The target is the Tol-pal system-associated acyl-CoA thioesterase from Gammaproteobacteria.

Target sequence: MFRWPISVYYEDTDASGVVYHSNYLNFFERARTEWLKAIGVKQTALLADDLAFVVKKAELNFCRAARFEQNLIVETVVIDLKKASLMFEQKLIDEQGVIYCEAKVLVACISLSRMRPRAIPQNIVQEFKVGS

Starting nanobody, numbered sequentially along the chain: QVQLVESGGGLVQAGDSLTLSCAASGRTRSIFLMGWFRQHPGKEREFVASIFWKSGITYYADSVKGRFTISRDDVKNMVYLQMNSLKPEDTAVYYCAAIEGPMYSTKASEYDYWGQGTQVTVSS

Backbone model:
Amino acid sequence: MFRWPISVYYEDTDASGVVYHSNYLNFFERARTEWLKAIGVKQTALLADDLAFVVKKAELNFCRAARFEQNLIVETVVIDLKKASLMFEQKLIDEQGVIYCEAKVLVACISLSRMRPRAIPQNIVQEFKVGS
Amino acid sequence: QVQLVESGGGLVQAGDSLTLSCAASGRTRSIFLMGWFRQHPGKEREFVASIFWKSGITYYADSVKGRFTISRDDVKNMVYLQMNSLKPEDTAVYYCAAIEGPMYSTKASEYDYWGQGTQVTVSS
């Protein structure tokens, strides 16, 4: 499980100060990116190895409205790890553990030059097993 | 199960440099994030800098950005805080701290292990 803090800025909200629903996806994507970075995975190394992670499917449940100036946390867990894909379960929570948004996100590992599935590098597989 | 011991504090003059060291021992393989905090008299501990153990990526409080540098030696299990251009406002007890498990935080309450602190005093 990886935990990443999110501050809700005005630009994340509509005119009423409530987070616009698409911006929850941005919060979740930032958290996944920061997890890769924290375990030493560089984007330039992935690109040089003809490798990209792409979102194939996302299912969201909007539980409570998040608001401007809230301090929230994204929790990210790998709930399924396959040869060429990962299923993430992600939750946006406050410090009391109240859930604002939750998601299941299917990420595929692909060859960029061929746009076809490829195996997730073993060093990344090992880091997600330790982190889960 | 992780022990942290700071060293390198002392009395210096404004404009001087000082290097703090933090030795980690015990189950150091579980360390995910190392940080430095400081505590002014009568105040809560405040975040100074942090480093992800595996990646070496660093973060800094705005008040020290450009003057302080955090680094690590993962062979020796050491974390360092190089403090340049010291100001009287930097006078505090400095603490080394660690998070076990995959997390980023600047909140002292979320750190699992703490050193006993080392005093840094900057005279004008």
């Amino acid at each position: 499980m990886f935990r990443w803090p999110i501050s809700v800025y005005y630009e994340d909200t509509d005119a009423s100060g409530v987070v616009y629903h698409s911006n929850y996806l941005n919060f979740f994507e930032r958290a996944r990116t920061e997890w890769l970075k924290a375990i030493g995975v560089k984007q330039t190394a992935l690109l040089a190895d003809d490798l990209a992670f792409v979102v194939k499917k996302a299912e969201l449940n909007f539980c409570r409205a998040a608001r401007f100036e809230q301090n929230l946390i994204v929790e990210t867990v790998v709930i399924d790890l396959k040869k060429a894909s990962l299923m993430f379960e992600q939750k946006l929570i406050d410090e009391q553990g109240v859930i604002y948004c939750e998601a299941k996100v299917l990420v595929a590992c692909i060859s960029l030059s061929r746009m076809r599935p490829r195996a997730i590098p073993q060093n990344i597989v090992q880091e997600f097993k330790v982190g889960s | 199960q992780v022990q942290l011991v700071e060293s390198g504090g002392g009395l210096v003059q404004a404009g001087d440099s000082l290097t703090l060291s933090c030795a980690a021992s015990g189950r150091t393989r579980s360390i995910f994030l190392m940080g430095w905090f400081r505590q002014h008299p009568g105040k809560e501990r405040e975040f100074v800098a942090s480093i992800f153990w595996k990646s070496g990526i660093t973060y800094y409080a705005d008040s020290v950005k450009g003057r302080f540098t955090i680094s690590r030696d993962d062979v020796k299990n050491m974390v360092y805080l190089q403090m340049n251009s010291l100001k009287p406002e930097d006078t505090a007890v400095y603490y080394c701290a660690a998070i076990e498990g995959p997390m980023y935080s600047t909140k002292a309450s979320e750190y699992d292990y703490w050193g006993q602190g080392t005093q840094v005093t900057v005279s004008s």

All structures and outcomes here are computed predictions about the binding interface, not measurements.

## Mutant 1: positions 102 and 107

Changing the binder's proline 102 to valine and lysine 107 to threonine produces far looser predicted binding than the parent, here the starting design. In the parent's CDR3 loop, Pro102 rests against target Met1, Phe2 and Gly131 and shares a backbone hydrogen bond with target Arg3, while Lys107 forms a salt bridge with target Glu95. The mutant cannot be placed reliably, so the cost could lie in losing the ring, the charge or both.

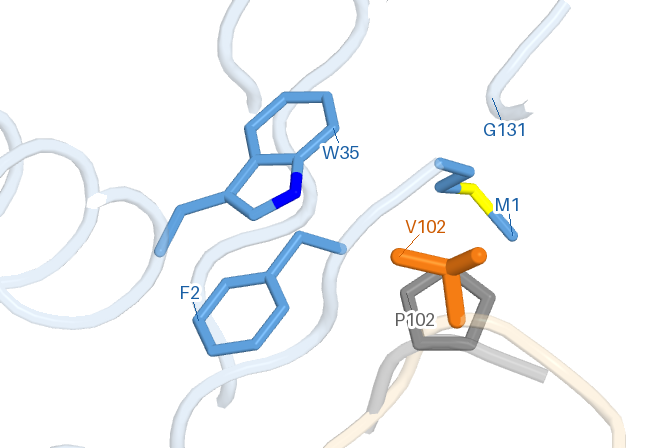
Proline 102 to valine, with the old side chain gray, the new one orange, and target Met1, Phe2, Trp35 and Gly131 blue. These views use one predicted model apiece and draw its polar contacts as dashes; a bond that most other predictions lack is treated as absent in the text.

## Mutant 2: positions 104 and 107

With tyrosine 104 changed to phenylalanine and lysine 107 to aspartate, predicted recognition of the target is much poorer than the parent's. Binder Tyr104 lies against target Trp4 and Pro5 and bonds backbone to backbone with target Arg3. No dependable structure emerges. Phenylalanine keeps the ring, so suspicion falls on placing a negative charge near target Glu95, though neither change is tested alone.

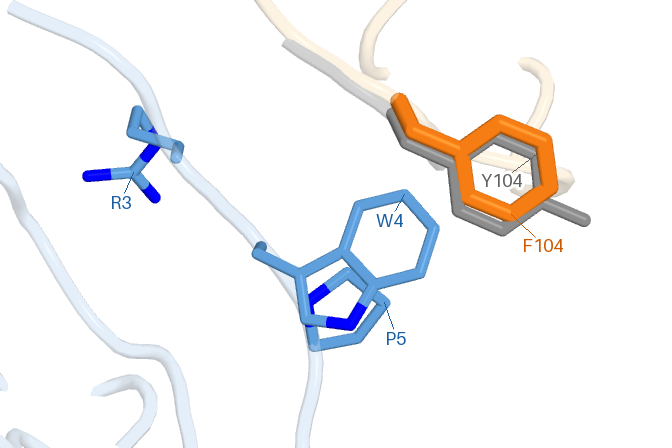
Tyrosine 104 to phenylalanine, beside target Arg3, Trp4 and Pro5.

## Mutant 3: position 32

Built from the same parent, the phenylalanine 32 to alanine mutant is predicted to be by far the weaker binder. Phe32, in CDR1, touches a hydrophobic patch of target Phe2, Ala38 and Ile39. Alanine is probably too short to reach it, although the mutant's placement is uncertain.

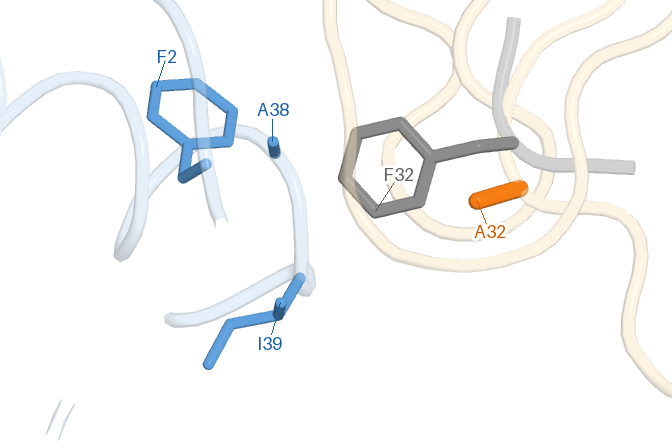
Phenylalanine 32 to alanine, beside target Phe2, Ala38 and Ile39.

## Mutant 4: positions 57 and 102

If we change isoleucine 57 to serine and proline 102 to alanine, the nanobody is expected to bind better. Ser57 only grazes target Lys37, where isoleucine sat snugly, and Ala102 keeps just the contact with target Phe2 and the backbone bond to target Arg3.

Elsewhere, binder Glu110 loses its salt bridge to that arginine, but new hydrogen bonds join binder Ser55 to the backbone of target Lys37 and binder Tyr59 to target Glu34. These may outweigh the losses, though neither change can take sole credit. This mutant becomes the parent.

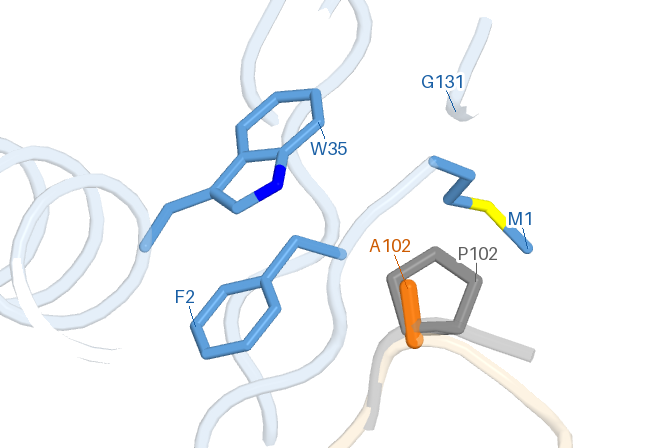
Proline 102 to alanine, beside target Met1, Phe2, Trp35 and Gly131.

## Mutant 5: position 32

Changing phenylalanine 32 to valine appears to boost predicted binding. The parent's ring contacts target Phe2 and Ala38, whereas valine merely brushes Ala38. In CDR2, binder Phe52 and Ser55 now press against target Lys37, and Ser55 also reaches target Gly40. Binder Lys54 and Tyr59 lose their packing against target Glu127 and Trp4, respectively.

Valine may let CDR2 settle closer while keeping some bulk that alanine lacks. The change carries forward.

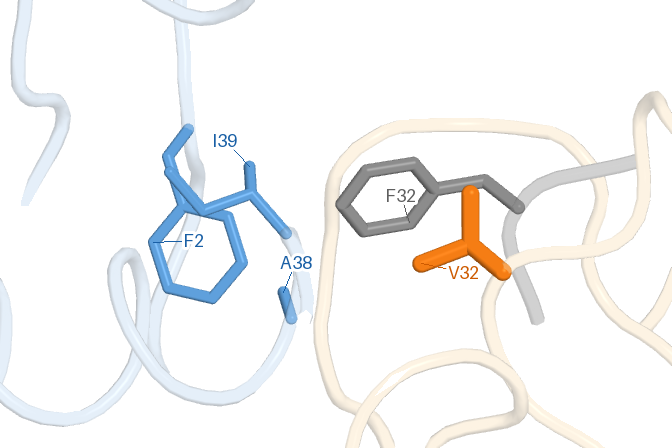
Phenylalanine 32 to valine, beside target Phe2, Ala38 and Ile39.

## Mutant 6: positions 52 and 102

For phenylalanine 52 to tyrosine with alanine 102 back to proline, the computed verdict is improved binding. Tyr52 keeps the ring's contacts with target Lys37 and Ala38 and adds a hydrogen bond to target Glu34, a natural partner for a hydroxyl. Pro102 regains contact with target Met1, while binder Ser57 eases away from target Lys37. Either change could supply the gain, and both enter the new parent.

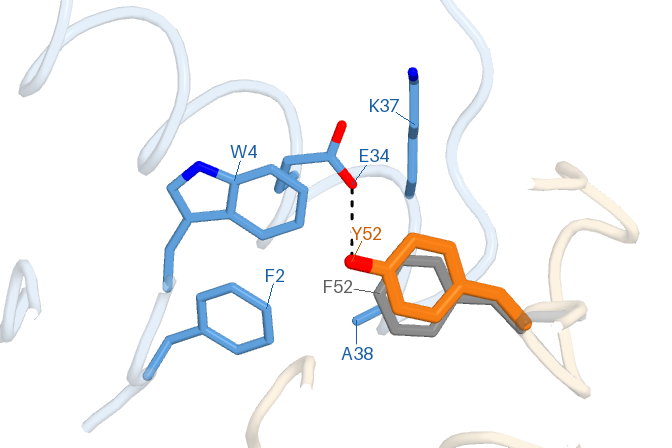
Phenylalanine 52 to tyrosine, beside target Glu34, Lys37 and Ala38.

## Mutant 7: position 52

Changing tyrosine 52 to arginine produces far looser modelled binding than the parent. It removes the ring lying on target Lys37 and Ala38, along with the hydroxyl bonded to target Glu34. Arginine could in principle pair with that glutamate, but no reliable complex appears, perhaps because a flexible, positive chain fits poorly beside the lysine.

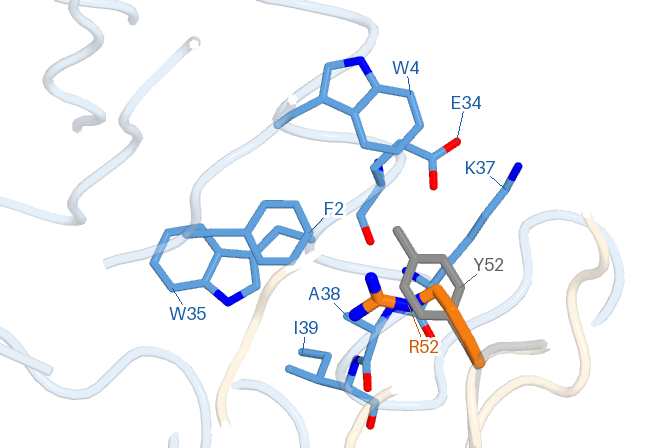
Tyrosine 52 to arginine, overlaid on the parent's pose near target Glu34, Lys37 and Ala38.

## Mutant 8: position 104

In the tyrosine 104 to aspartate mutant, predicted recognition is much poorer than in the parent. Its position on the target is unresolved. Aspartate could still offer a backbone bond to target Arg3, so the likelier loss is the ring's broad contact with target Trp4 and Pro5.

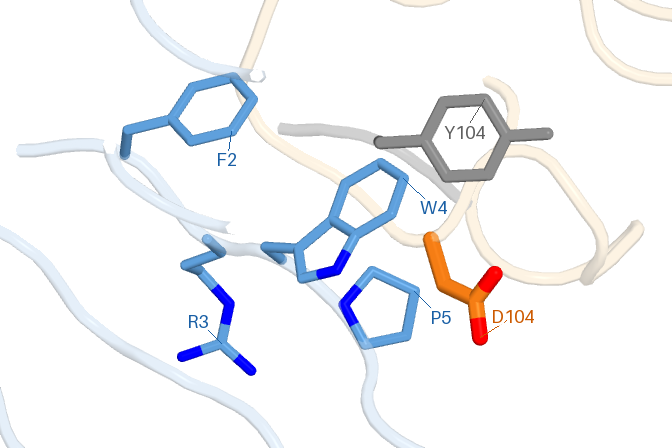
Tyrosine 104 to aspartate, overlaid on the parent's pose near target Arg3, Trp4 and Pro5.

## Mutant 9: positions 52 and 103

This mutant changes the parent's tyrosine 52 to phenylalanine and methionine 103 to isoleucine, and is predicted to be much the weaker binder. Phe52 still lies on target Lys37 and Ala38 but cannot hydrogen bond to target Glu34. Ile103 contacts target Arg3, as methionine does, and binder Ser57 and Tyr59 gain packing against target Lys37 and Trp4, respectively. The missing bond is a plausible cause, but the contacts hardly explain so large a drop, and isoleucine may contribute.

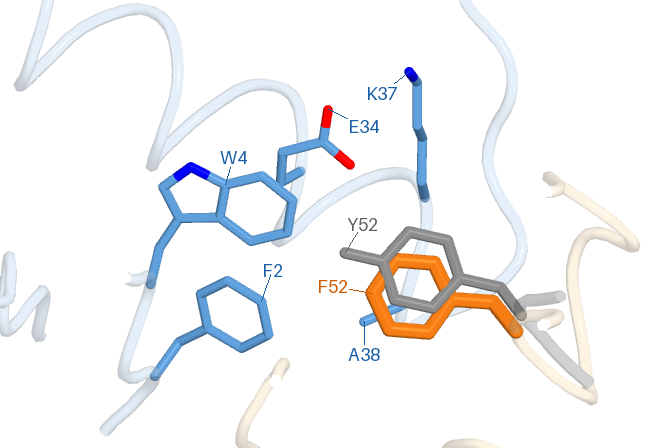
Tyrosine 52 to phenylalanine, beside target Glu34, Lys37 and Ala38.

## Mutant 10: positions 102 and 103

If we change proline 102 to isoleucine and methionine 103 to tryptophan, the nanobody is expected to bind far worse. The parent's residues fit along target Met1, Phe2 and Arg3. Bulkier ones may crowd the backbone pairing there, though there is no trustworthy structure to check.

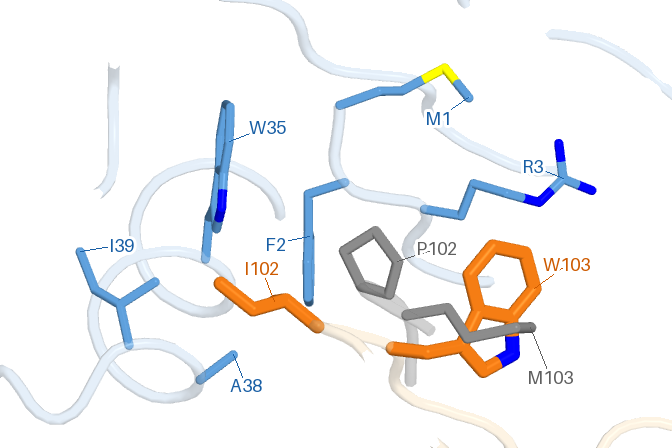
Proline 102 to isoleucine and methionine 103 to tryptophan, overlaid on the parent's pose near target Met1, Phe2 and Arg3.

## Mutant 11: position 32

Changing valine 32 to alanine appears to compromise predicted binding. Valine's light touch on target Ala38 gives way to no consistent contact. This supports the idea that an intermediate size suits the position, and Val32 stays.

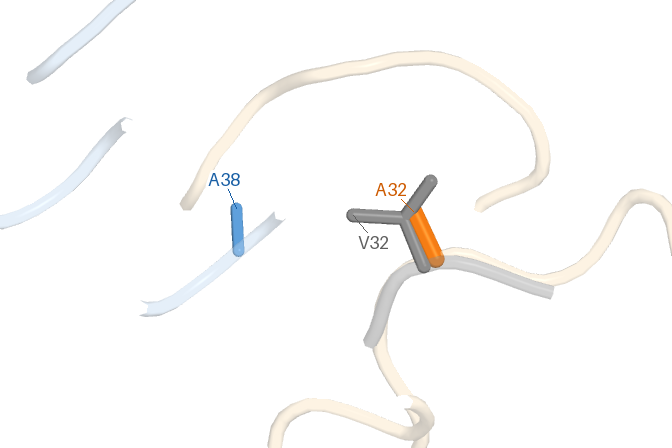
Valine 32 to alanine, beside target Ala38.

## Mutant 12: positions 55 and 102

For serine 55 to leucine with proline 102 to glutamate, the computed verdict is greatly worsened binding. Binder Ser55 nestles against target Lys37 and Gly40, bonding to the lysine's backbone, and leucine is larger and has no hydroxyl. Glutamate puts a charge where proline meets the hydrophobic target Met1 and Phe2. Either could explain why no convincing complex is found.

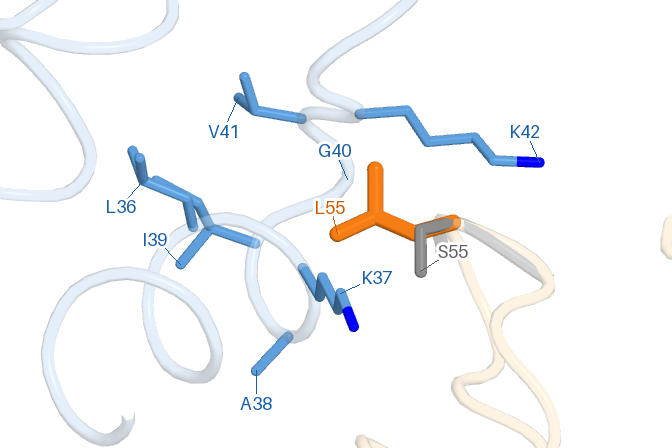
Serine 55 to leucine, overlaid on the parent's pose near target Lys37 and Gly40.

## Mutant 13: positions 54 and 57

Changing lysine 54 to serine and serine 57 to glutamate produces far looser predicted binding than the parent. Binder Lys54 leans on target Ile39 and forms a salt bridge with target Glu127, roles a short, neutral serine is unlikely to fill. Ser57 skims target Lys37 and Lys42, which might attract a glutamate, but any such benefit falls short. The mutant's own contacts are uncertain.

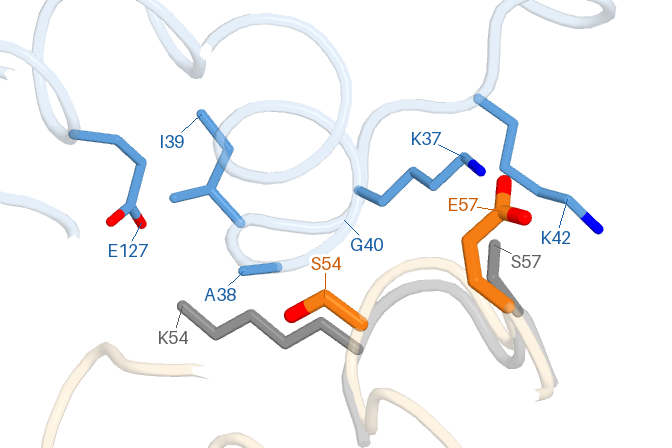
Lysine 54 to serine and serine 57 to glutamate, overlaid on the parent's pose near target Lys37, Ile39, Lys42 and Glu127.

## Mutant 14: positions 52 and 55

With tyrosine 52 changed to leucine and serine 55 to threonine, predicted recognition is much poorer than the parent's. Leucine cannot reproduce tyrosine's hydrogen bond to target Glu34. Threonine keeps a hydroxyl, but its extra methyl may crowd target Lys37 and Gly40. Without a reliable structure, both explanations are tentative.

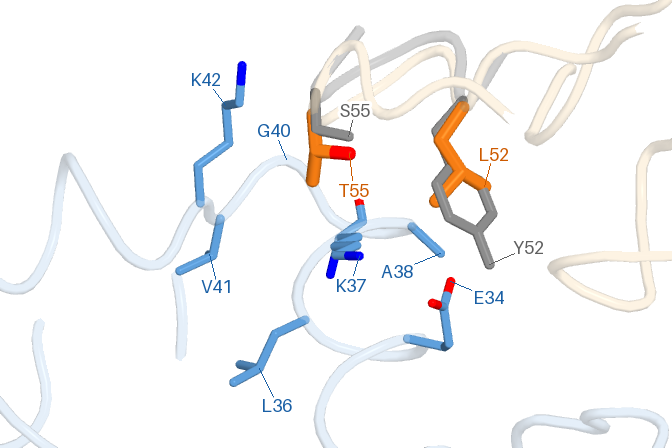
Tyrosine 52 to leucine and serine 55 to threonine, overlaid on the parent's pose near target Glu34, Lys37 and Gly40.

## Mutant 15: positions 55 and 102

Built from the parent by changing serine 55 to threonine and proline 102 to alanine, this mutant is predicted to be a far weaker binder. Its placement is unclear. Ala102 may give up contact with target Met1, but earlier parents tolerate it. That points, without proof, to threonine fitting badly where serine meets target Lys37 and Gly40.

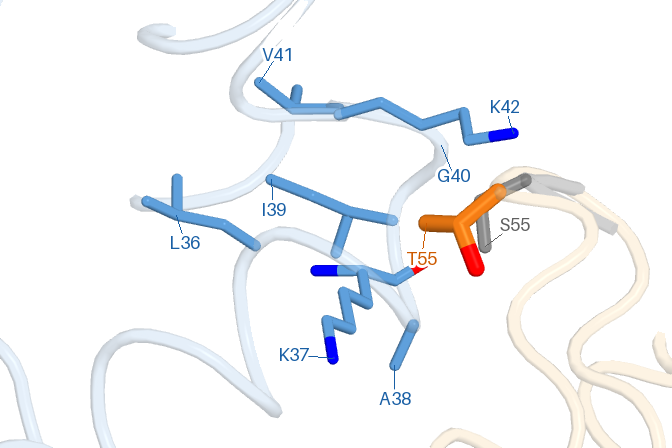
Serine 55 to threonine, overlaid on the parent's pose near target Lys37 and Gly40.

## What this target wants

The best design is mutant 6, which has a confidently modelled interface and is predicted to bind far better than the start. Its net changes are phenylalanine 32 to valine, phenylalanine 52 to tyrosine and isoleucine 57 to serine.

Final sequence: QVQLVESGGGLVQAGDSLTLSCAASGRTRSIVLMGWFRQHPGKEREFVASIYWKSGSTYYADSVKGRFTISRDDVKNMVYLQMNSLKPEDTAVYYCAAIEGPMYSTKASEYDYWGQGTQVTVSS

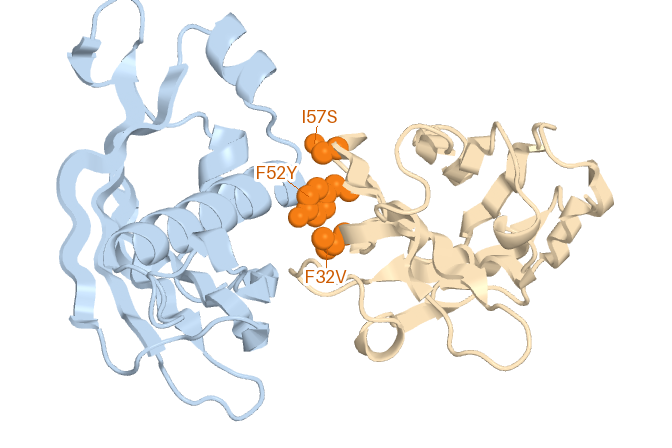
The final complex, with the target pale blue, the binder pale orange, and the changed side chains Val32, Tyr52 and Ser57 as orange spheres.

In CDR2, the predictions favor close packing combined with polar bonds: tyrosines at 52 and 59 bonding to target Glu34, a small serine at 55 reaching the backbone of target Lys37, and a positive lysine at 54 pairing with target Glu127. In CDR1, they prefer a modest hydrophobic valine at 32 to either phenylalanine or alanine.

In CDR3, they favor backbone pairing with target Arg3, supported by a compact proline or alanine at 102, methionine at 103 and an aromatic ring at 104, with Lys107 facing target Glu95.

They disfavor arginine at binder position 52 and aspartate at 104. Less certainly, since these changes come in pairs, they argue against removing the hydroxyl at 52, enlarging 55, putting bulk or charge at 102, or giving up the lysines at 54 and 107.